Mutations in a nanobody against a cyanovirin-N domain-containing protein

The target was a cyanovirin-N domain-containing protein from Sordariomyceta, with the sequence: MHFNFPVVLTTLALATAATADRLIVNHYGFLSGNTYTGTFVTKYDSYIIGNVDGCHTNPGVPALNRLCMDFGKRRGHFTFNGQGKRCLKETSNDFAHCSDDFAWATCSKLYYDEVKCTW

The starting nanobody, numbered sequentially rather than by an antibody scheme, was: EVQLVESGGGLVQAGGSLRLFCAASGFTVSLYIMAWLRQAPGKRREWVALITPDGTTYYADSVKDRFTISRDNAKNTVSLQMNSLKPEDTAIYFCARGEIGRRSLWGQGTQVTVSS

In silico complex, binder last:
């Protein structure tokens, strides 16, 4: 049997290189601060994380070891177990009406798409 | 199925205290913004208090320093401690899960009546 490393590397790289992951963020702006809640989206499923401001270890996505977001710089990064760092950048900031009057000053959805790391 | 059930309402004299409870099922309260809202007869629903996933709390000016929102992650509940109650606090109180761009999830509400 020939070892299928070229196919395995290609298919494993497909799981890591050809699949762009994203983070969908609800941004709740208050007069005195901000709250960011997130859903991590893979090609297989979506995972509600809750708080995504700053760095989180094991944030409730299978095999996702770390997720770090810097909303001031509109970027972030994440690492799955056994993989190198992968990066996120804000690609959309859609103002939204909050469906209820929860004392929001602003509400928006932020979309963070995977990009080549430059940071 | 996702549900919120409020309890703890009742009749209380002005100056008294009540504690409301919101039991959640089908989701984890610590992953969402959770809020208390209230609606008095003939008035629009207004927010009262909220708690964020990181534990930060916010209050409407009319209840600040009298009401305290808290969360018990082990029981998957949110509570509202209401002190120094006034007749103006009379309302149906609703627990809600905050959303953007879609309808919030609400419970059926619990009546609080404050007599003078």
């Amino acid at each position: 049997m020939h070892f299928n490393f070229p196919v395995v590397l290609t298919t494993l790289a497909l799981a890591t290189a050809a699949t762009a992951d994203r983070l969908i963020v609800n941004h709740y702006g208050f007069l005195s601060g901000n709250t960011y809640t997130g859903t991590f989206v893979t090609k297989y499923d979506s995972y509600i994380i809750g708080n995504v401001d700053g760095c989180h270890t094991n944030p409730g996505v299978p095999a996702l070891n770390r997720l770090c977001m810097d909303f001031g710089k509109r970027r972030g990064h994440f690492t799955f177990n056994g993989q190198g760092k992968r990066c996120l950048k804000e690609t959309s900031n859609d103002f939204a009406h909050c469906s209820d009057d929860f004392a929001w000053a602003t509400c928006s959805k932020l979309y963070y798409d995977e990009v080549k790391c430059t940071w | 199925e996702v549900q919120l059930v409020e309890s703890g309402g009742g009749l209380v004299q002005a100056g008294g205290s009540l504690r409301l409870f919101c039991a959640a099922s089908g989701f984890t309260v610590s992953l969402y913004i959770m809020a208390w809202l209230r609606q008095a007869p003939g008035k629009r629903r207004e927010w009262v208090a909220l708690i964020t996933p990181d534990g930060t709390t916010y209050y409407a000016d009319s209840v600040k320093d009298r009401f305290t929102i808290s969360r018990d992650n082990a029981k998957n509940t949110v509570s509202l401690q209401m002190n120094s109650l006034k007749p103006e606090d009379t309302a149906i109180y609703f627990c809600a899960r905050g959303e953007i761009g879609r309808r919030s999830l609400w419970g059926q509400g619990t009546q609080v009546t404050v007599s003078s």

All structures and binding changes described here were computed predictions, not measurements.

The first variant put alanine in place of the binder's Leu31, glycine in place of Leu50 and phenylalanine in place of Tyr58. Compared with the starting design, the initial incumbent, it showed a large loss of predicted affinity. Leu31 in CDR1 had rested on the target's Ile48 and Gly50. In CDR2, Leu50 had met the target's Phe30, Phe102 and Trp104, and Tyr58 had shared Phe30. The variant could not be placed reliably, plausibly because so much nonpolar surface had gone.

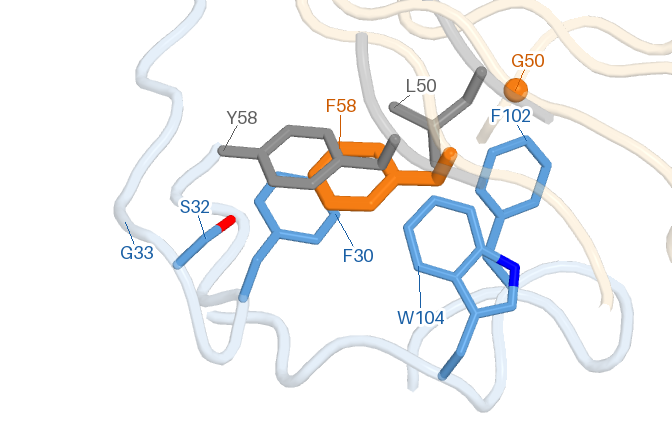
Phenylalanine in place of Tyr58 and glycine in place of Leu50 near the target's Phe30, Phe102 and Trp104, with old side chains gray, new ones orange and target residues blue. In every panel, a dashed line is a polar contact in that particular model; only those that persist from model to model count as bonds in the text.

Leucine in place of the binder's Ile33, in CDR1, appeared to compromise predicted binding. Isoleucine had touched the target's Tyr28 and Thr35. Leucine kept Tyr28 but traded Thr35 for Phe102, which the binder's Leu50 stopped touching. Moving the side chain's branch point apparently redistributed the packing unfavorably in these surroundings.

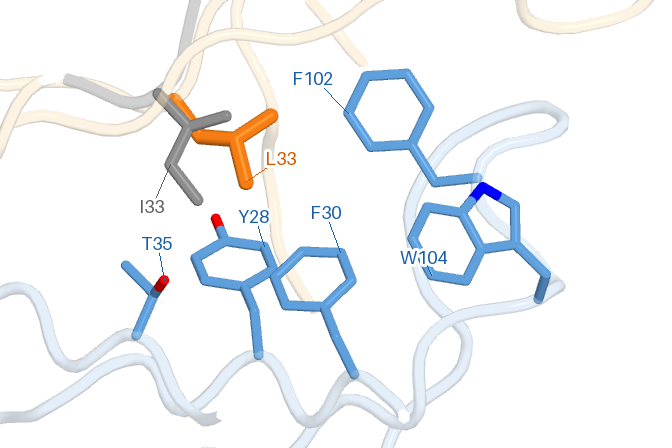
Leucine in place of Ile33, with the target's Tyr28, Thr35 and Phe102.

Modelled affinity with glutamate in place of the binder's Ala96, at the base of CDR3, stood level with the incumbent's, and the mutation was not kept. Alanine had no stable contact, whereas glutamate lay against the target's Asp101, pairing like charges. The binder's framework Arg45 gained a salt bridge to that aspartate, while Ile33 lost the target's Thr35. These effects may have cancelled.

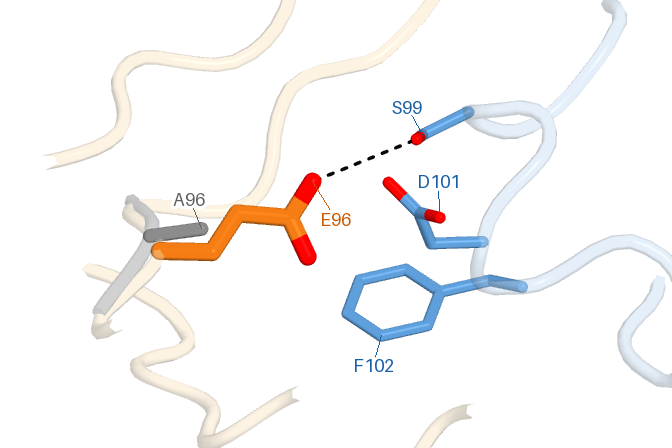
Glutamate in place of Ala96, with the target's Ser99, Asp101 and Phe102.

With histidine in place of Ile33, the nanobody ended up a much weaker predicted binder. Histidine kept the target's Tyr28, reached Trp104 and hydrogen-bonded to Thr35, which isoleucine had simply leaned on. The new bond may not have repaid the cost of burying a polar ring among aromatics.

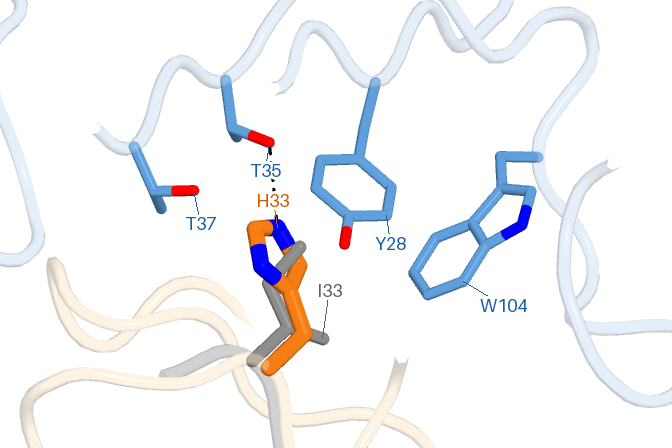
Histidine in place of Ile33, with the target's Tyr28, Thr35 and Trp104.

The model suggested that leucine in place of the binder's Ile33, with tyrosine in place of both Thr52 and Ser104, left affinity far lower than before. No credible bound arrangement emerged. Thr52 in CDR2 had sat against the target's Thr35, and Ser104 in CDR3 had hydrogen-bonded to its Ser99 and Asp100. Large rings may have crowded these sites, but neither tyrosine was tried alone.

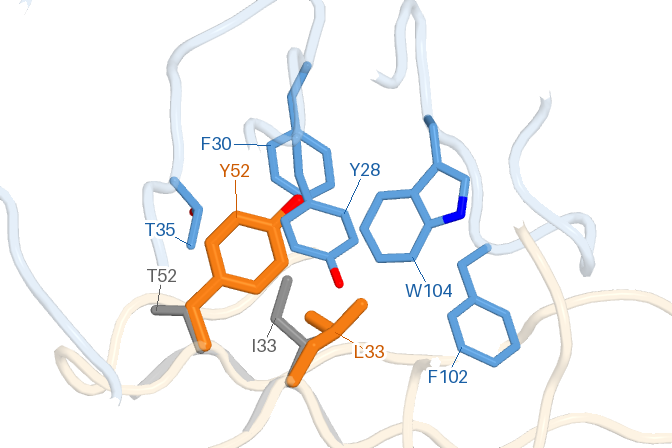
Leucine in place of Ile33 and tyrosine in place of Thr52, laid onto the earlier design's pose near the target's Tyr28, Phe30 and Thr35.

Relative to the incumbent, the binder carrying phenylalanine in place of Leu31, lysine in place of Tyr32 and glycine in place of Tyr58 showed a steep drop in computed affinity. Its position on the target was uncertain. Leu31 and Tyr32 had covered the target's Ile48, and Tyr58 its Phe30, so charge beside one hydrophobic patch and a missing ring at another were both possible causes.

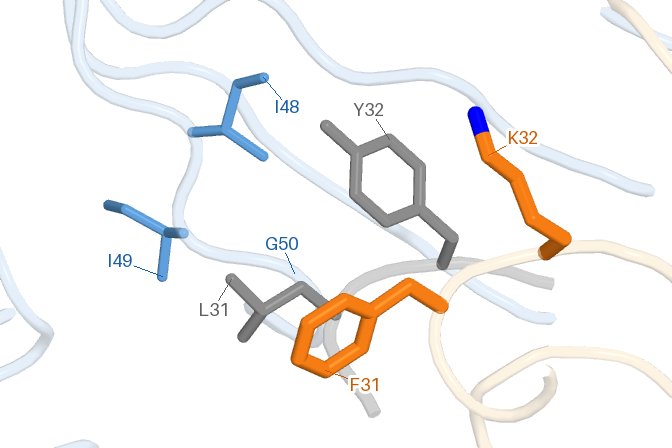
Phenylalanine in place of Leu31 and lysine in place of Tyr32, with the target's Ile48, Ile49 and Gly50.

By the prediction, lysine in place of the binder's Thr52 appeared to compromise binding severely. Lysine kept the contact with the target's Thr35, added a hydrogen bond to it and reached Phe30, while the binder's Arg45 formed a salt bridge with the target's Asp101. However, Ile33 lost the target's Thr35 and Leu50 lost its Phe102. The long, charged side chain may have disturbed neighboring packing that mattered more than the gains.

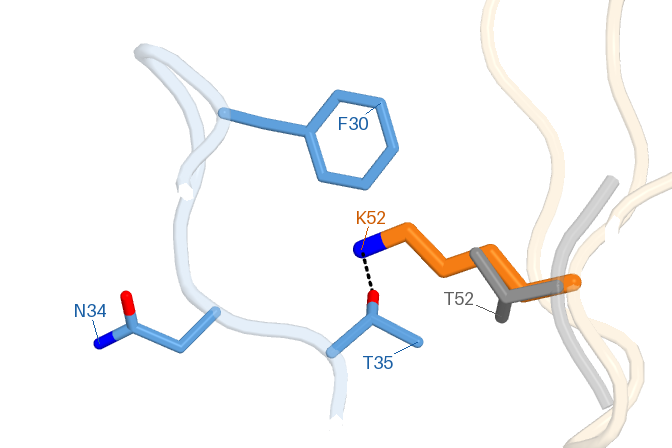
Lysine in place of Thr52, with the target's Phe30, Asn34 and Thr35.

Expected affinity with glycine in place of both Leu31 and Ile33, and asparagine in place of Tyr32, fell far below the incumbent's. The model found no dependable complex. These binder mutations removed CDR1's hydrophobic cover for the target's Ile48, Gly50, Tyr28 and Thr35, and the glycines probably loosened the loop too.

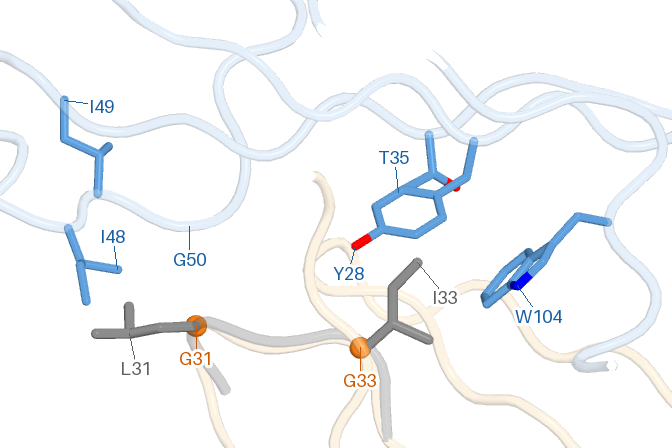
Glycine in place of Ile33 and Leu31, laid onto the earlier design's pose near the target's Tyr28, Thr35 and Ile48.

Given leucine in place of Thr52, threonine in place of Pro53 and asparagine in place of Tyr58, the nanobody became a far weaker predicted binder, with no trustworthy placement. Pro53 had fitted against the target's Thr37, Gly50 and Asn51, while Thr52 met its Thr35 and Tyr58 its Phe30. Losing proline's rigidity or tyrosine's ring could each have hurt CDR2, but the effects were not separated.

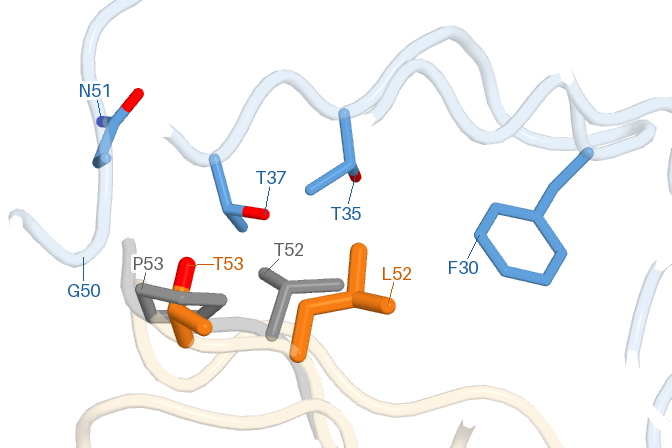
Threonine in place of Pro53 and leucine in place of Thr52, with the target's Thr35, Thr37 and Asn51.

The model indicated that phenylalanine in place of the binder's Ala96 lowered affinity. The ring reached the target's Phe102, where alanine had made no lasting contact. Such aromatic pairing is often favorable, so the contacts did not explain the loss.

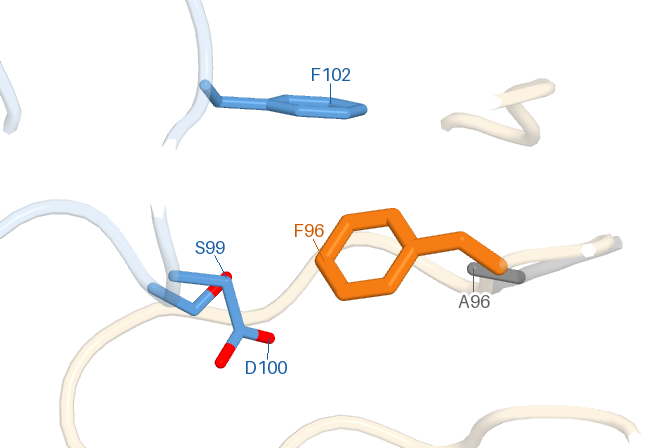
Phenylalanine in place of Ala96, with the target's Ser99, Asp100 and Phe102.

Against the incumbent, the binder carrying asparagine in place of Gly101 in CDR3 showed a gain in predicted affinity. Glycine had only grazed the target's His97. Asparagine lay against the target's Ala96 and hydrogen-bonded to the backbone of His97 through both its side chain and its own backbone. Securing this exposed stretch of loop apparently outweighed Leu50's loss of the target's Phe102. This variant became the incumbent.

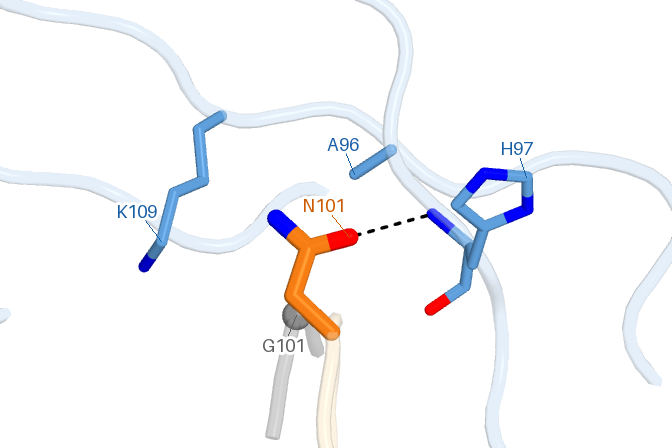
Asparagine in place of Gly101, with the target's Ala96, His97 and Lys109.

In the computation, phenylalanine in place of the binder's Ala35, tyrosine in place of Pro53 and aspartate in place of Ser104 appeared to damage binding badly. Phe35 in CDR1 met the target's Phe102, as alanine had, and Tyr53 added contact with its Thr35 and a hydrogen bond to its Asn51. Asp104 kept the bond to the target's Ser99, but lost Asp100 and sat near the like-charged Asp101. The binder's Glu99 lost its backbone pairing with the target's Ser99, and packing shifted around the target's Phe102 and Trp104. Repulsion and crowding were both plausible causes.

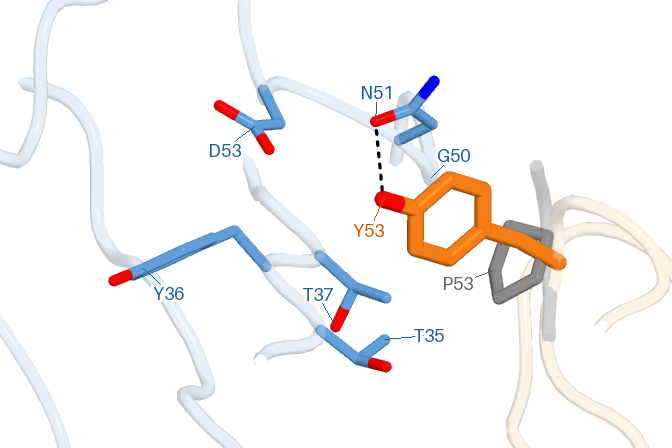
Tyrosine in place of Pro53, with the target's Thr35, Thr37 and Asn51.

Computed affinity with leucine in place of Ile33, now alongside the binder's Asn101, stood about level with the incumbent's. Leucine kept the target's Tyr28 and exchanged Thr35 and Trp104 for Phe30, while the binder's Ala96 lost the target's Phe102. It was not kept, but its earlier penalty had gone, suggesting that this position depended on its surroundings.

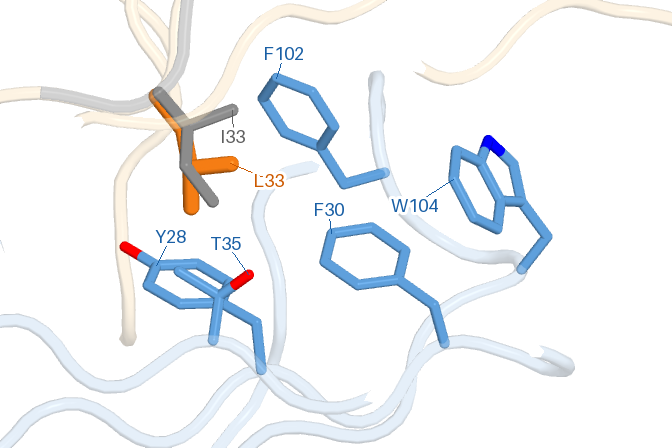
Leucine in place of Ile33, with the target's Tyr28, Phe30 and Trp104.

With arginine in place of Gly98, proline in place of Arg103 and histidine in place of Ser104, all in CDR3, the nanobody ended up a weaker modelled binder. Arg98 lay on the target's Phe102, which glycine had only brushed, while the binder's Ala35 and Ala96 lost that ring. Pro103 gave up a faint contact with the target's Ser99, and His104 bonded to Ser99 but no longer to Asp100. The binder's Glu99 also lost its backbone pairing, hinting that CDR3 had shifted against the target's loop.

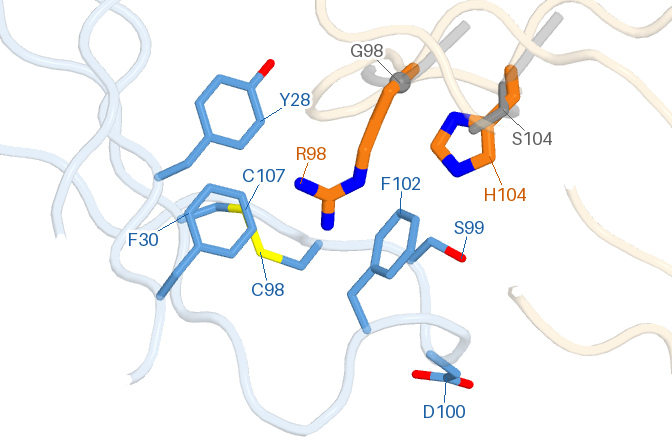
Arginine in place of Gly98 and histidine in place of Ser104, with the target's Ser99, Asp100 and Phe102.

The model suggested that leucine in place of the binder's Ile33, histidine in place of Gly98 and valine in place of Ile100 left affinity higher than before. Where glycine had made only glancing contacts, His98 nestled against the target's Tyr28, Cys98 and Phe102 and hydrogen-bonded to Tyr28 and Ser99. Val100 kept isoleucine's contacts with the target's Asn26, Tyr28 and Cys107 and added Lys109, while Leu33 retained only Tyr28. The binder's Trp47 and Tyr58 gained the target's Trp104, and Leu50 regained Phe102 as Ala35, Leu37 and Ala96 released it. Filling a gap with a hydrogen-bonding ring was an attractive explanation, but His98 was never isolated. This variant became the incumbent.

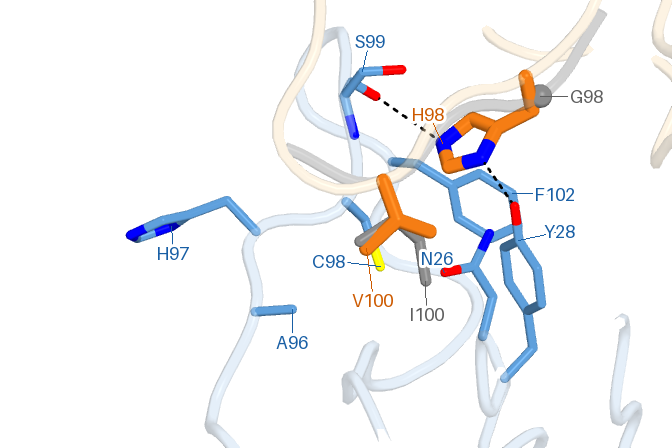
Valine in place of Ile100 and histidine in place of Gly98, with the target's Asn26, Tyr28, Ser99 and Phe102.

Compared with that incumbent, the binder carrying phenylalanine in place of Leu31 showed a loss of expected affinity. The ring kept leucine's contacts with the target's Ile48 and Gly50 and added Ile49. The contacts alone did not explain the decline, though a flat ring may have fitted this strand less well.

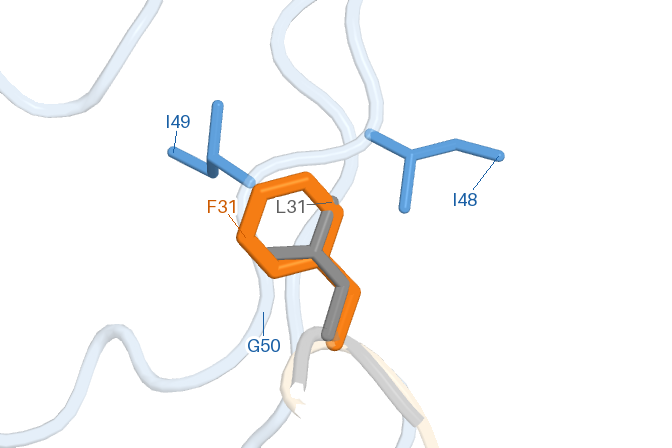
Phenylalanine in place of Leu31, with the target's Ile48, Ile49 and Gly50.

Isoleucine in place of the binder's Leu33, a return to the starting residue, appeared to weaken predicted binding. It kept the target's Tyr28 and added Phe30, but the binder's His98 lost its hydrogen bond to Tyr28. Leucine may therefore have helped by accommodating His98, which would fit its lack of benefit while position 98 was glycine.

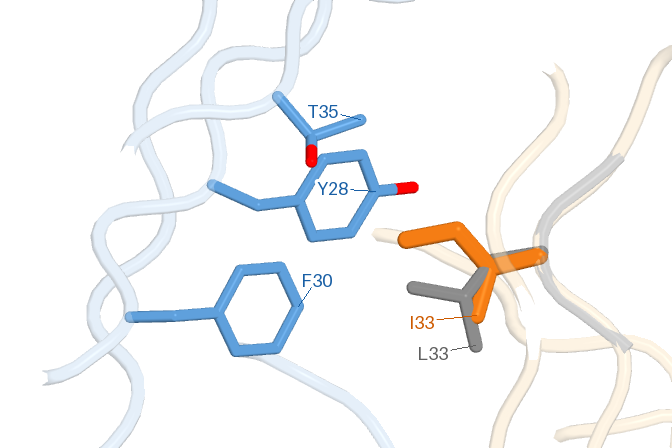
Isoleucine in place of Leu33, with the target's Tyr28, Phe30 and Thr35.

The best design overall carried Leu33, His98, Val100 and Asn101. It was predicted to bind far better than the start, with a confidently modelled interface, and its sequence was: EVQLVESGGGLVQAGGSLRLFCAASGFTVSLYLMAWLRQAPGKRREWVALITPDGTTYYADSVKDRFTISRDNAKNTVSLQMNSLKPEDTAIYFCARHEVNRRSLWGQGTQVTVSS

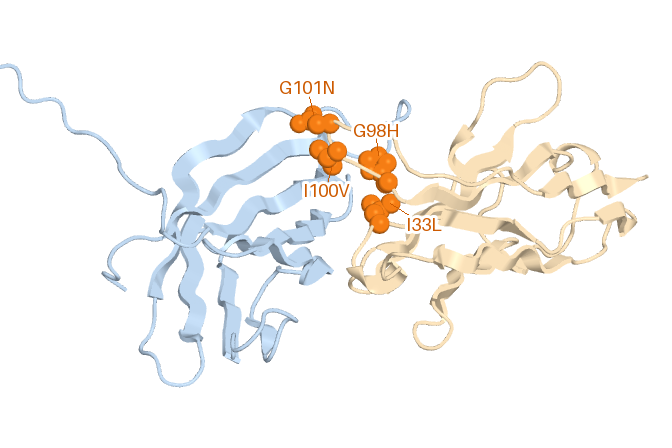
The whole final complex, with the target pale blue, the binder pale orange and side chains that differ from the start as orange spheres.

Overall, the predictions favored hydrophobic cover of the target's aromatics combined with hydrogen bonds along its loop from His97 to Asp100. The binder's Trp47, Leu50 and Tyr58 together covered the target's Phe30, Phe102 and Trp104, while Leu31 and Tyr32 covered its Ile48. Compact Thr52 and Pro53 suited the target's Thr35, Thr37 and Asn51. Around the target's Tyr28, the preferred binder combination was aliphatic residues at 33 and 100 with histidine at 98, and leucine at 33 paid off only in that setting. Along the target's loop, the model favored the binder's Asn101 amide at His97, the Glu99 backbone at Ser99, and small, neutral Ser104 at Ser99 and Asp100, with Arg45 forming a salt bridge to that aspartate.

The predictions argued against phenylalanine at binder positions 31 or 96, histidine at 33 and lysine at 52, although each added contacts. On the less certain evidence of combined mutations, they also discouraged stripping hydrophobic side chains from CDR1 or CDR2, and putting bulk or negative charge at binder position 104.